# An antibody Fv against a PemK family regulator

The target is a PemK family transcriptional regulator from Bacillaceae, possibly one domain of it.

Target sequence: MIKTVKRGEVYLANMDTDVQGVLIVQNNRGNLFSPTTIVLEIKDTKIDYFSLRTIDKSRLIKRVGQLSTYQMQQVSENMTAVILGVREPALV

Starting Fv, with heavy chain (HC) and light chain (LC) each numbered sequentially: VH: QVQLVQSGPEVKKPGASVKVSCKASGYTFTNYSISWVRQAPGQGLEWLGWISSSSGDTNYAQKFQGRVTMTTDTSTSTASMELRSLRSDDTAVYYCARIIFNGGGDFENGGSGGMAPWGQGTLVTVSS VL: DIQMTQSPVSLSASVGDRVTITCRASQSIYDGLNWYQQKPGRAPKLLIYYADLLQTGGPSRFSGRGSETEFSLTISSLQPEDFATYYCQQSYSPPLTFGQGTKLEIK

Predicted complex (target, then binder):
């Protein structure tokens, strides 16, 4: 059973109909206290910034990686653009 | 159901090329990479390479570098592998297989997950 | 290249036996090891990935253990359908490499 997760960790998770990689993007206070976490889906080799999901931690199977601080800075910048609209993203 | 269906068997002469296709169904093709593996008669398994379905990026085993080309067509959910300059020792069953997770980046454990499902295999016979 | 060595290369066993197959990597692959079952004339079938994760729909009598360089596949109570060739495979670093196989035969 997955007990704790940290922002920047990569997990295999049961996503709807298939097993898939996910990147933990919820802050660590939320990760400590909530039965859920917030992820971006990894599709093939790419983080999908349009696939932001809140999932129950019970969906997490195994930690399979972690992004560096530099990579997580880039993730945060891309989330700001895509989700918060600070720089208008391309229409999808 | 998740399925990979390969093209039919091929008979080739030395020096020729062969192209094996692999059509995916039952899942979103661009969410997973495709690996290619071969098995000579009575032998074990040998990896040729993988291709990212979303980007088209490839990683070829050095033994096949220069002789193999892997491609995808996302509009038909099809992966293809071409092997050129065939020799008799290229006689094998060629499989495509979906990679469950391609970690292709800088992850703490690195690497990729297992391969499932596999195609049914394509026998390629190279004889003079 | 990371070499994968399986032991034994062949094994005879009876239905109901507990069977263990081992796999050694030439360098640490952490938990990046998979196990496949292959029956004659058929494609390999994934049983275990990331050393100890049972593939969805796989029989619970199969289990994987190990990390770093030493790994094992255990079948807790052998069934008639388990007679096949088993391959370990590292997926930690390209080129992806397989063990030579272990043929499991009925005694």
């Amino acid at each position: 059973m997955i007990k704790t997760v940290k922002r920047g960790e990569v997990y295999l998770a049961n996503m709807d109909t298939d097993v898939q990689g996910v990147l933990i993007v919820q802050n660590n206070r939320g990760n400590l206290f909530s039965p859920t976490t917030i992820v971006l889906e990894i599709k093939d080799t790419k983080i999908d910034y349009f696939s932001l999901r809140t999932i129950d931690k019970s969906r997490l199977i195994k930690r399979v990686g972690q992004l560096s601080t530099y990579q997580m800075q880039q993730v945060s910048e891309n989330m700001t653009a895509v989700i918060l609209g600070v720089r208008e993203p391309a229409l999808v | 159901q998740v399925q990979l269906v390969q093209s039919g068997p091929e008979v080739k002469k030395p020096g020729a090329s062969v192209k094996v296709s692999c059509k995916a169904s039952g899942y979103t093709f661009t969410n997973y990479s495709i690996s290619w593996v071969r098995q000579a008669p009575g032998q074990g398994l040998e990896w040729l390479g993988w291709i990212s379905s979303s980007s088209g990026d490839t990683n070829y085993a050095q033994k096949f570098q220069g002789r193999v080309t892997m491609t995808t067509d996302t509009s038909t959910s099809t992966a293809s592998m071409e092997l050129r300059s065939l020799r008799s020792d290229d006689t094998a069953v060629y499989y495509c297989a979906r990679i469950i997770f391609n970690g292709g980046g800088d992850f703490e454990n690195g690497g990729s997950g297992g391969m499932a499902p596999w195609g049914q295999g394509t026998l390629v016979t190279v004889s003079s | 290249d990371i070499q994968m060595t399986q032991s034994p290369v062949s094994l005879s066993a009876s239905v109901g036996d507990r069977v263990t197959i081992t796999c050694r990597a030439s360098q640490s692959i952490y938990d990046g090891l998979n196990w496949y079952q292959q029956k004659p004339g058929r494609a390999p079938k994934l049983l275990i990935y990331y050393a100890d994760l049972l593939q969805t729909g796989g029989p619970s009598r199969f289990s994987g253990r190990g990390s770093e360089t030493e790994f094992s596949l255990t079948i807790s109570s052998l069934q008639p359908e388990d007679f096949a060739t088993y391959y370990c495979q590292q997926s930690y670093s390209p080129p992806l490499t397989f063990g030579q196989g272990t043929k499991l035969e009925i005694k």

All structures and all gains or losses in binding are computed predictions, and none has been checked by experiment.

## The heavy-chain loops and target D18 and D44

Round 1 combines HC N31Y, HC R98D and LC L53W. HC N31 lies against target K43 and hydrogen-bonds to the D44 backbone, HC R98 forms a salt bridge with target D18, and LC L53 rests on target I61 and K62. Computed binding goes down sharply, with no reliable pose. An aspartate facing D18 would turn attraction into repulsion, though either larger aromatic could also contribute.

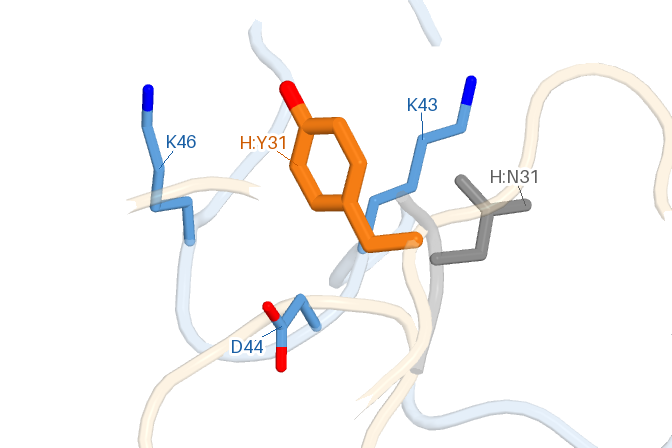
HC N31Y, overlaid on the earlier pose near target K43, D44 and K46, with the old side chain gray, the new one orange and target residues blue. In every panel, a dashed line is a polar contact in that particular model; a bond that most other predictions lack is treated as absent in the text.

Round 2 makes HC N109H in CDR-H3, where the asparagine has no lasting contact with the target. The predicted effect is neutral. Histidine finds no steady partner either, so the starting design stays.

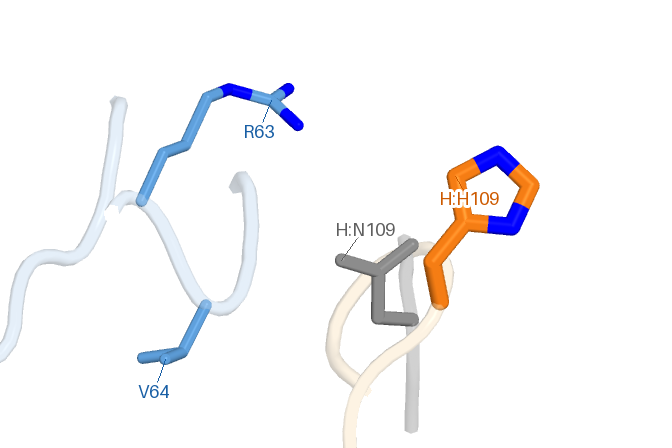
HC N109H near target R63 and V64.

Round 3 tries HC Y32G, HC N109R and LC L53W. HC Y32 hydrogen-bonds to the backbone of target V19, HC N109 is free, and LC L53 contacts target I61 and K62. The variant is a far poorer predicted binder and cannot be placed with confidence. Glycine has no side chain to reach V19, and the tryptophan shared with round 1 is also suspect.

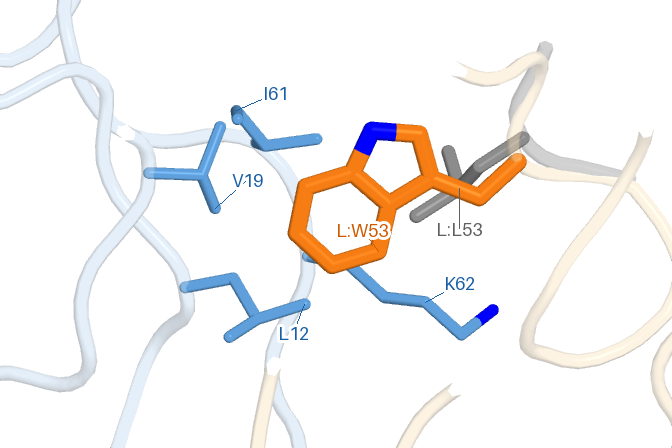
LC L53W, overlaid on the earlier pose near target L12, V19, I61 and K62.

Round 4 makes only HC S33H. This CDR-H1 serine hydrogen-bonds to target D44 through both backbone and side chain. The change is expected to reduce affinity greatly, and no dependable pose emerges. HC S52, S53 and S54 also gather around D44, probably leaving too little room for a ring.

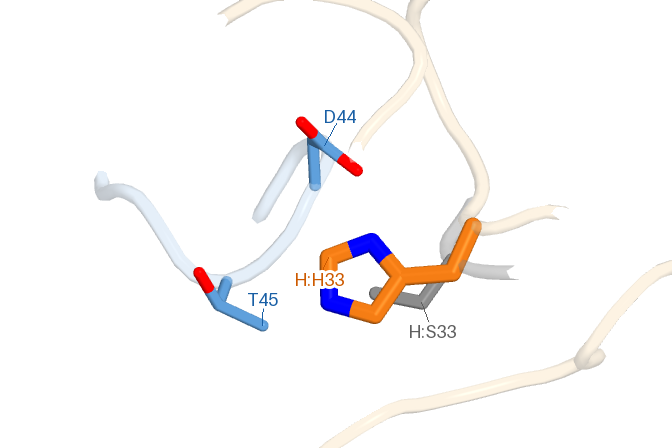
HC S33H beside target D44 and T45.

Round 5 makes HC Y32R, replacing the tyrosine bonded to the target V19 backbone. Computed binding goes up, and this becomes the best design so far. Arginine keeps that hydrogen bond and adds a salt bridge with target D18, while HC E108 gains contact with target S68. The long, positive side chain likely helps by serving both the backbone and the neighboring acid.

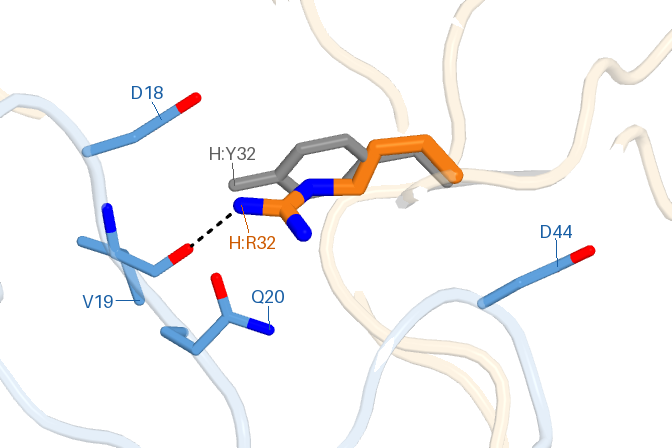
HC Y32R with target D18, V19, Q20 and D44.

## The hydrophobic patch and its rim

Round 6 brings together HC S55D, HC F101R, HC F107L and LC D31N. HC S55 grazes target D44, and LC D31 pairs with target K62. In CDR-H3, F101 sits on target L12, G21, I42 and V64, and F107 on target V10, I42 and L67. By the model, the variant is much less likely to bind, and its pose is uncertain. Putting a charge on a hydrophobic patch is a plausible cause, though the other changes may add to it.

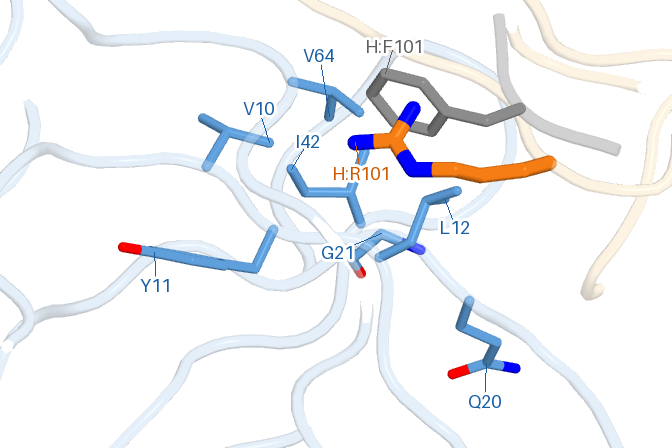
HC F101R among target V10, L12, G21, I42 and V64.

Round 7 combines HC S55D, HC D106N and LC Y50F. HC S55 only brushes target D44, and the HC D106 backbone bonds to target Q71. LC Y50, in CDR-L2, covers target L12, K62 and V64. The result is a better predicted binder, and all three changes carry forward. HC D55 forms a salt bridge with target K46, and HC N106 adds a hydrogen bond to the target T45 backbone. LC F50 stops packing against K62 but keeps a backbone bond to it. The new polar contacts may explain the gain, but neither is tested alone.

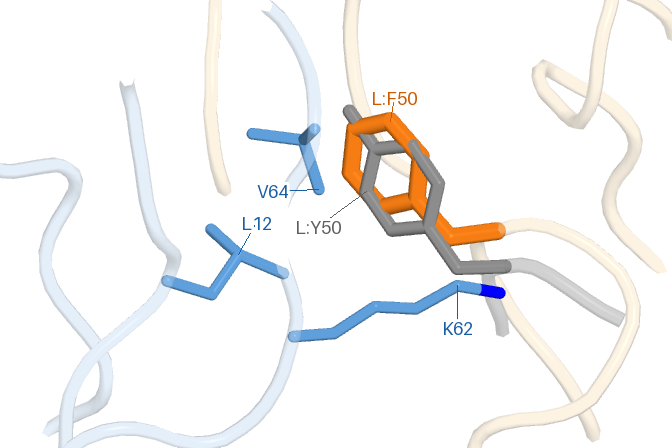
LC Y50F against target L12, K62 and V64.

Round 8 makes HC G103P, HC F107I, LC F50Y and LC L96Y. HC G103 and LC L96 have no steady contacts, HC F107 lies on target V10 and L67, and LC F50 on target L12 and V64. The predicted effect is positive, making this the best design so far. LC Y50 regains its packing on target K62, and HC W50 now meets target T45. HC P103 and I107 touch the target only lightly, and LC Y96 makes no lasting contact. Proline may stiffen CDR-H3, but the contacts do not clearly explain the gain.

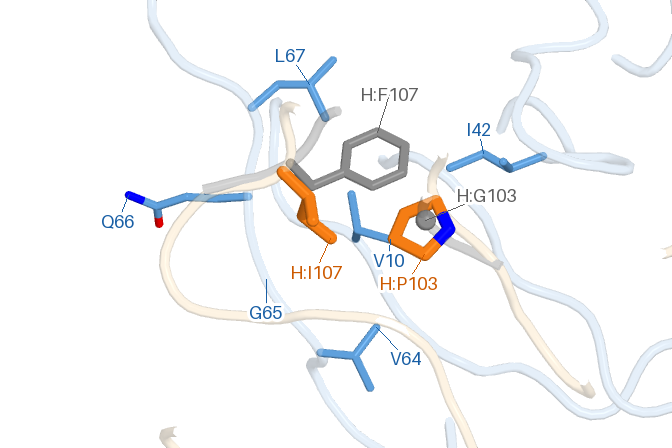
HC F107I and G103P, with target V10, I42 and V64 through L67.

Round 9 tries HC S33D, HC G110S and LC D52E. HC S33 bonds to target D44, HC G110 skims target V64 and G65, and LC D52 pairs with target K62. Computed binding drops steeply. LC E52 keeps the salt bridge and HC S110 bonds to the V64 backbone, but HC D33 and D55 both now sit near D44. HC F101 loses V64, and HC E108 its backbone bond to target Q66. Repulsion at D44 is the likeliest cause, consistent with round 4 in suggesting that this site suits a small, neutral residue.

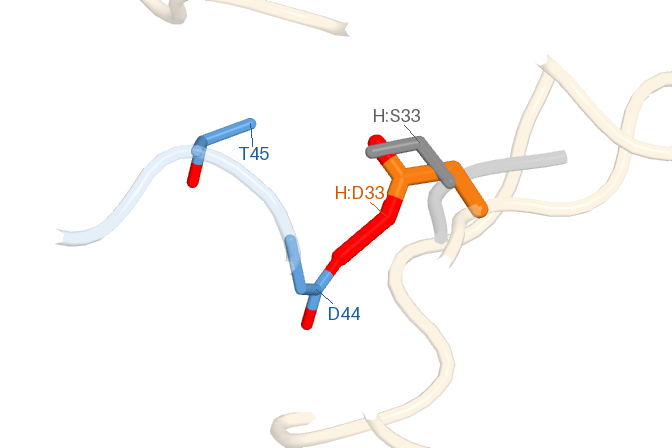
HC S33D beside target D44 and T45.

Round 10 makes HC N31K, HC G110I and LC Y50W. HC N31 contacts target K43 and D44, HC G110 is just within reach of target V64 and G65, and LC Y50 lies over target L12, K62 and V64. These changes are expected to reduce affinity and are dropped. HC K31 and LC W50 keep the old contacts. HC I110 settles on target V10, V64 and G65, while HC F101 loses V10 and V64 and the HC E108 bond to target Q66 disappears. The added bulk may displace existing contacts.

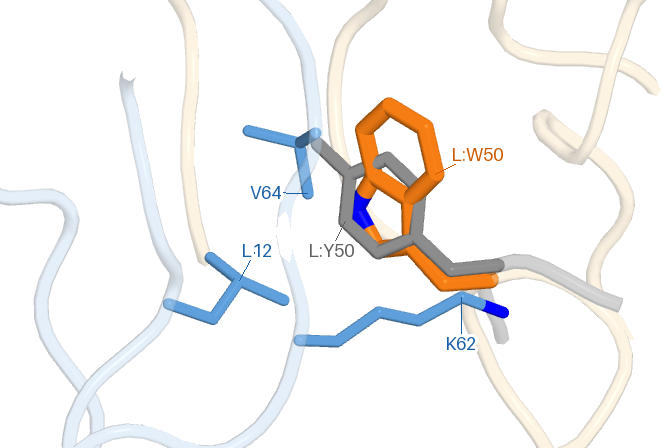
LC Y50W against target L12, K62 and V64.

Round 11 makes HC I107V, shortening a residue that lightly touches target V10, V64, G65 and Q66. Computed binding is essentially unchanged, so isoleucine stays. Valine rests on V10, and HC N106 regains its bond to the target T45 backbone. Either branched side chain seems adequate here.

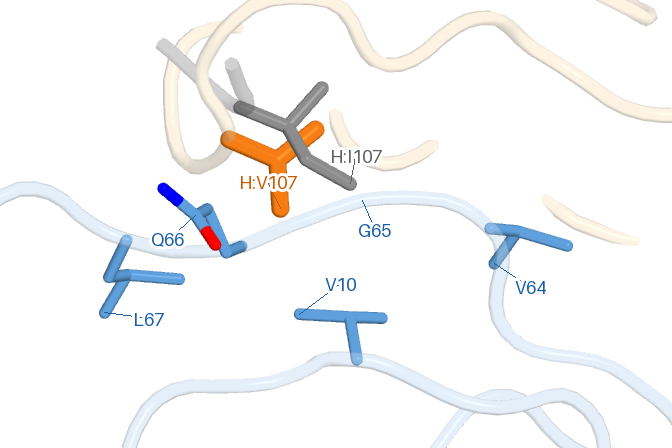
HC I107V near target V10 and V64 through L67.

## Polar contacts around target T45, K46 and Q71

Round 12 combines HC S52R, HC N106S and LC D31Q. HC S52 hydrogen-bonds to target D44, the HC N106 backbone bonds to target Q71, and LC D31 pairs with target K62. This is a poorer predicted binder. HC S106 keeps its bond, but LC Q31 loses the salt bridge. HC R52 trades the D44 hydrogen bond for one to target T45 and approaches target K46, which HC D55 no longer packs against. Charge matching probably suffers at both lysines.

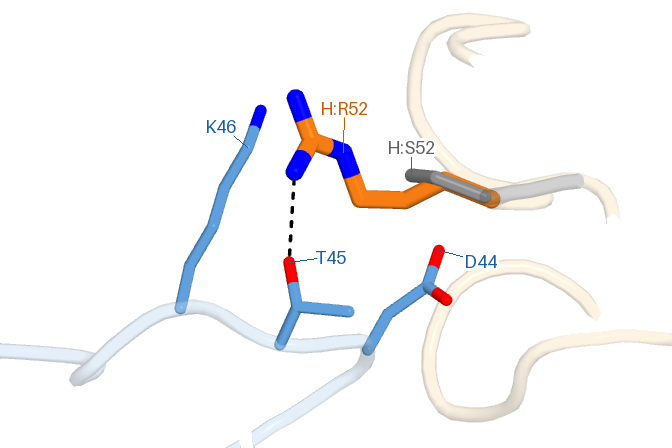
HC S52R near target D44, T45 and K46.

Round 13 makes HC R32Y, N102I, N106D and I107Y. R32 binds target D18 and V19, N102 shares a backbone hydrogen bond with target T45, N106 bonds to target Q71, and I107 skirts the patch around target V10. The predicted effect is strongly negative. HC Y107 covers target V10, I42 and L67, and HC D106 still holds Q71. However, HC Y32 gives up the D18 salt bridge and HC I102 the T45 bond, losses that may outweigh the extra packing.

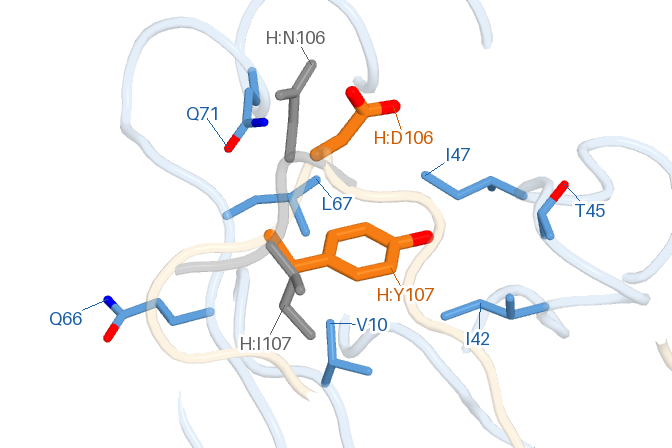
HC I107Y and N106D, with target V10, I42, T45, L67 and Q71.

Round 14 tries HC N106S, HC N109R, HC G111P and LC L53S. HC N106 bonds to target Q71, HC N109 and G111 have only glancing contact around target V64, and LC L53 rests on target I61 and K62. The variant is less likely to bind, by the model. HC S106 bonds to both target T45 and Q71, HC R109 and P111 stay marginal, and LC S53 hardly reaches its partners. Lost leucine packing is a reasonable explanation, although proline could also distort CDR-H3.

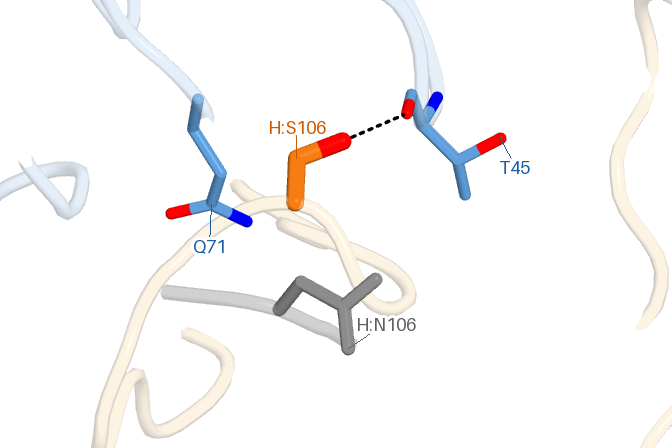
HC N106S with target T45 and Q71.

Round 15 makes HC D55S, I100R and N102I. D55 pairs with target K46, I100 has no steady contact, and N102 bonds to target T45. Computed binding goes down a long way. HC R100 gains a salt bridge with target D18, but the K46 bridge and T45 bond vanish, and HC F101 slips off target V64. Since D18 already has arginine partners, another probably cannot repay these losses.

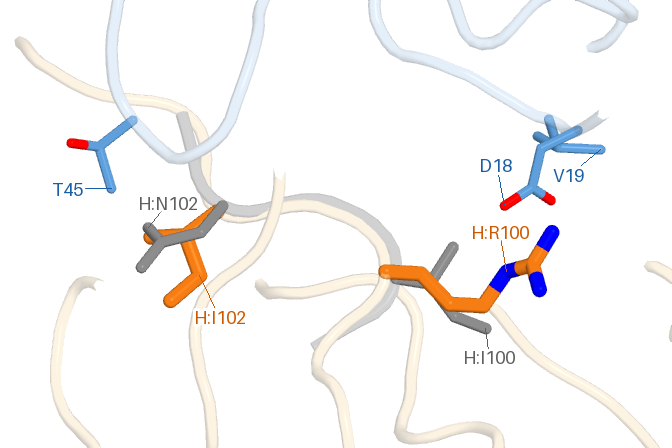
HC N102I and I100R, with target D18, V19 and T45.

Round 16 combines HC D55Y, R98I, F101R and N106D. D55 and R98 pair with target K46 and D18, F101 covers the hydrophobic patch, and N106 bonds to target Q71. The set is expected to reduce affinity severely and yields no trustworthy pose. Removing salt bridges while again placing arginine on the patch offers several likely causes that cannot be separated.

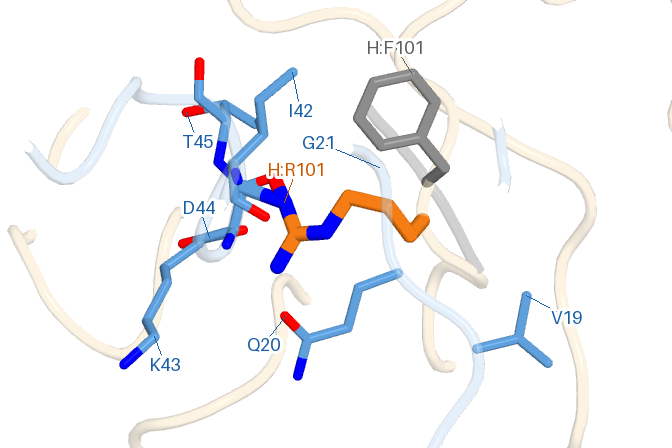
HC F101R near target V19 through G21 and I42 through T45.

## The whole interface

The best design overall comes from round 8 and carries HC Y32R, S55D, G103P, D106N and F107I, plus LC L96Y. It is a far better predicted binder than the start, with a confidently modelled interface.

Final sequence: VH: QVQLVQSGPEVKKPGASVKVSCKASGYTFTNRSISWVRQAPGQGLEWLGWISSSDGDTNYAQKFQGRVTMTTDTSTSTASMELRSLRSDDTAVYYCARIIFNPGGNIENGGSGGMAPWGQGTLVTVSS VL: DIQMTQSPVSLSASVGDRVTITCRASQSIYDGLNWYQQKPGRAPKLLIYYADLLQTGGPSRFSGRGSETEFSLTISSLQPEDFATYYCQQSYSPPYTFGQGTKLEIK

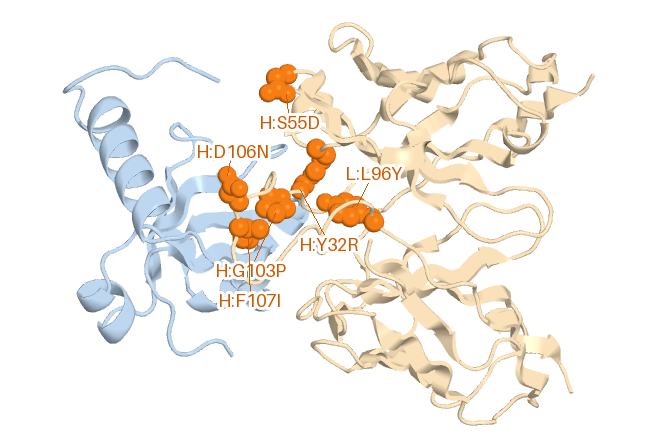
The final complex, with the target pale blue, the binder pale orange and side chains that differ from the start as orange spheres.

The predictions favor small, neutral hydrogen-bonding residues around target D44, supplied by HC S33 and S52 through S54. They favor opposite charges at the rim: HC R32 and R98 for target D18, HC D55 for target K46, and LC D31 and D52 for target K62. Of these, only R32 is tested alone. The hydrophobic patch of target V10, L12, I42 and V64 suits aromatics at HC 101 and LC 50, with LC leucine 53 beside target I61 and isoleucine or valine at HC 107. HC N102 appears worth keeping for its backbone bond to target T45.

The predictions argue against bulk or negative charge at HC 33. Less directly, because these changes come in groups, they also argue against arginine at HC 52 or 101, tryptophan at LC 53, and new contacts that displace established ones.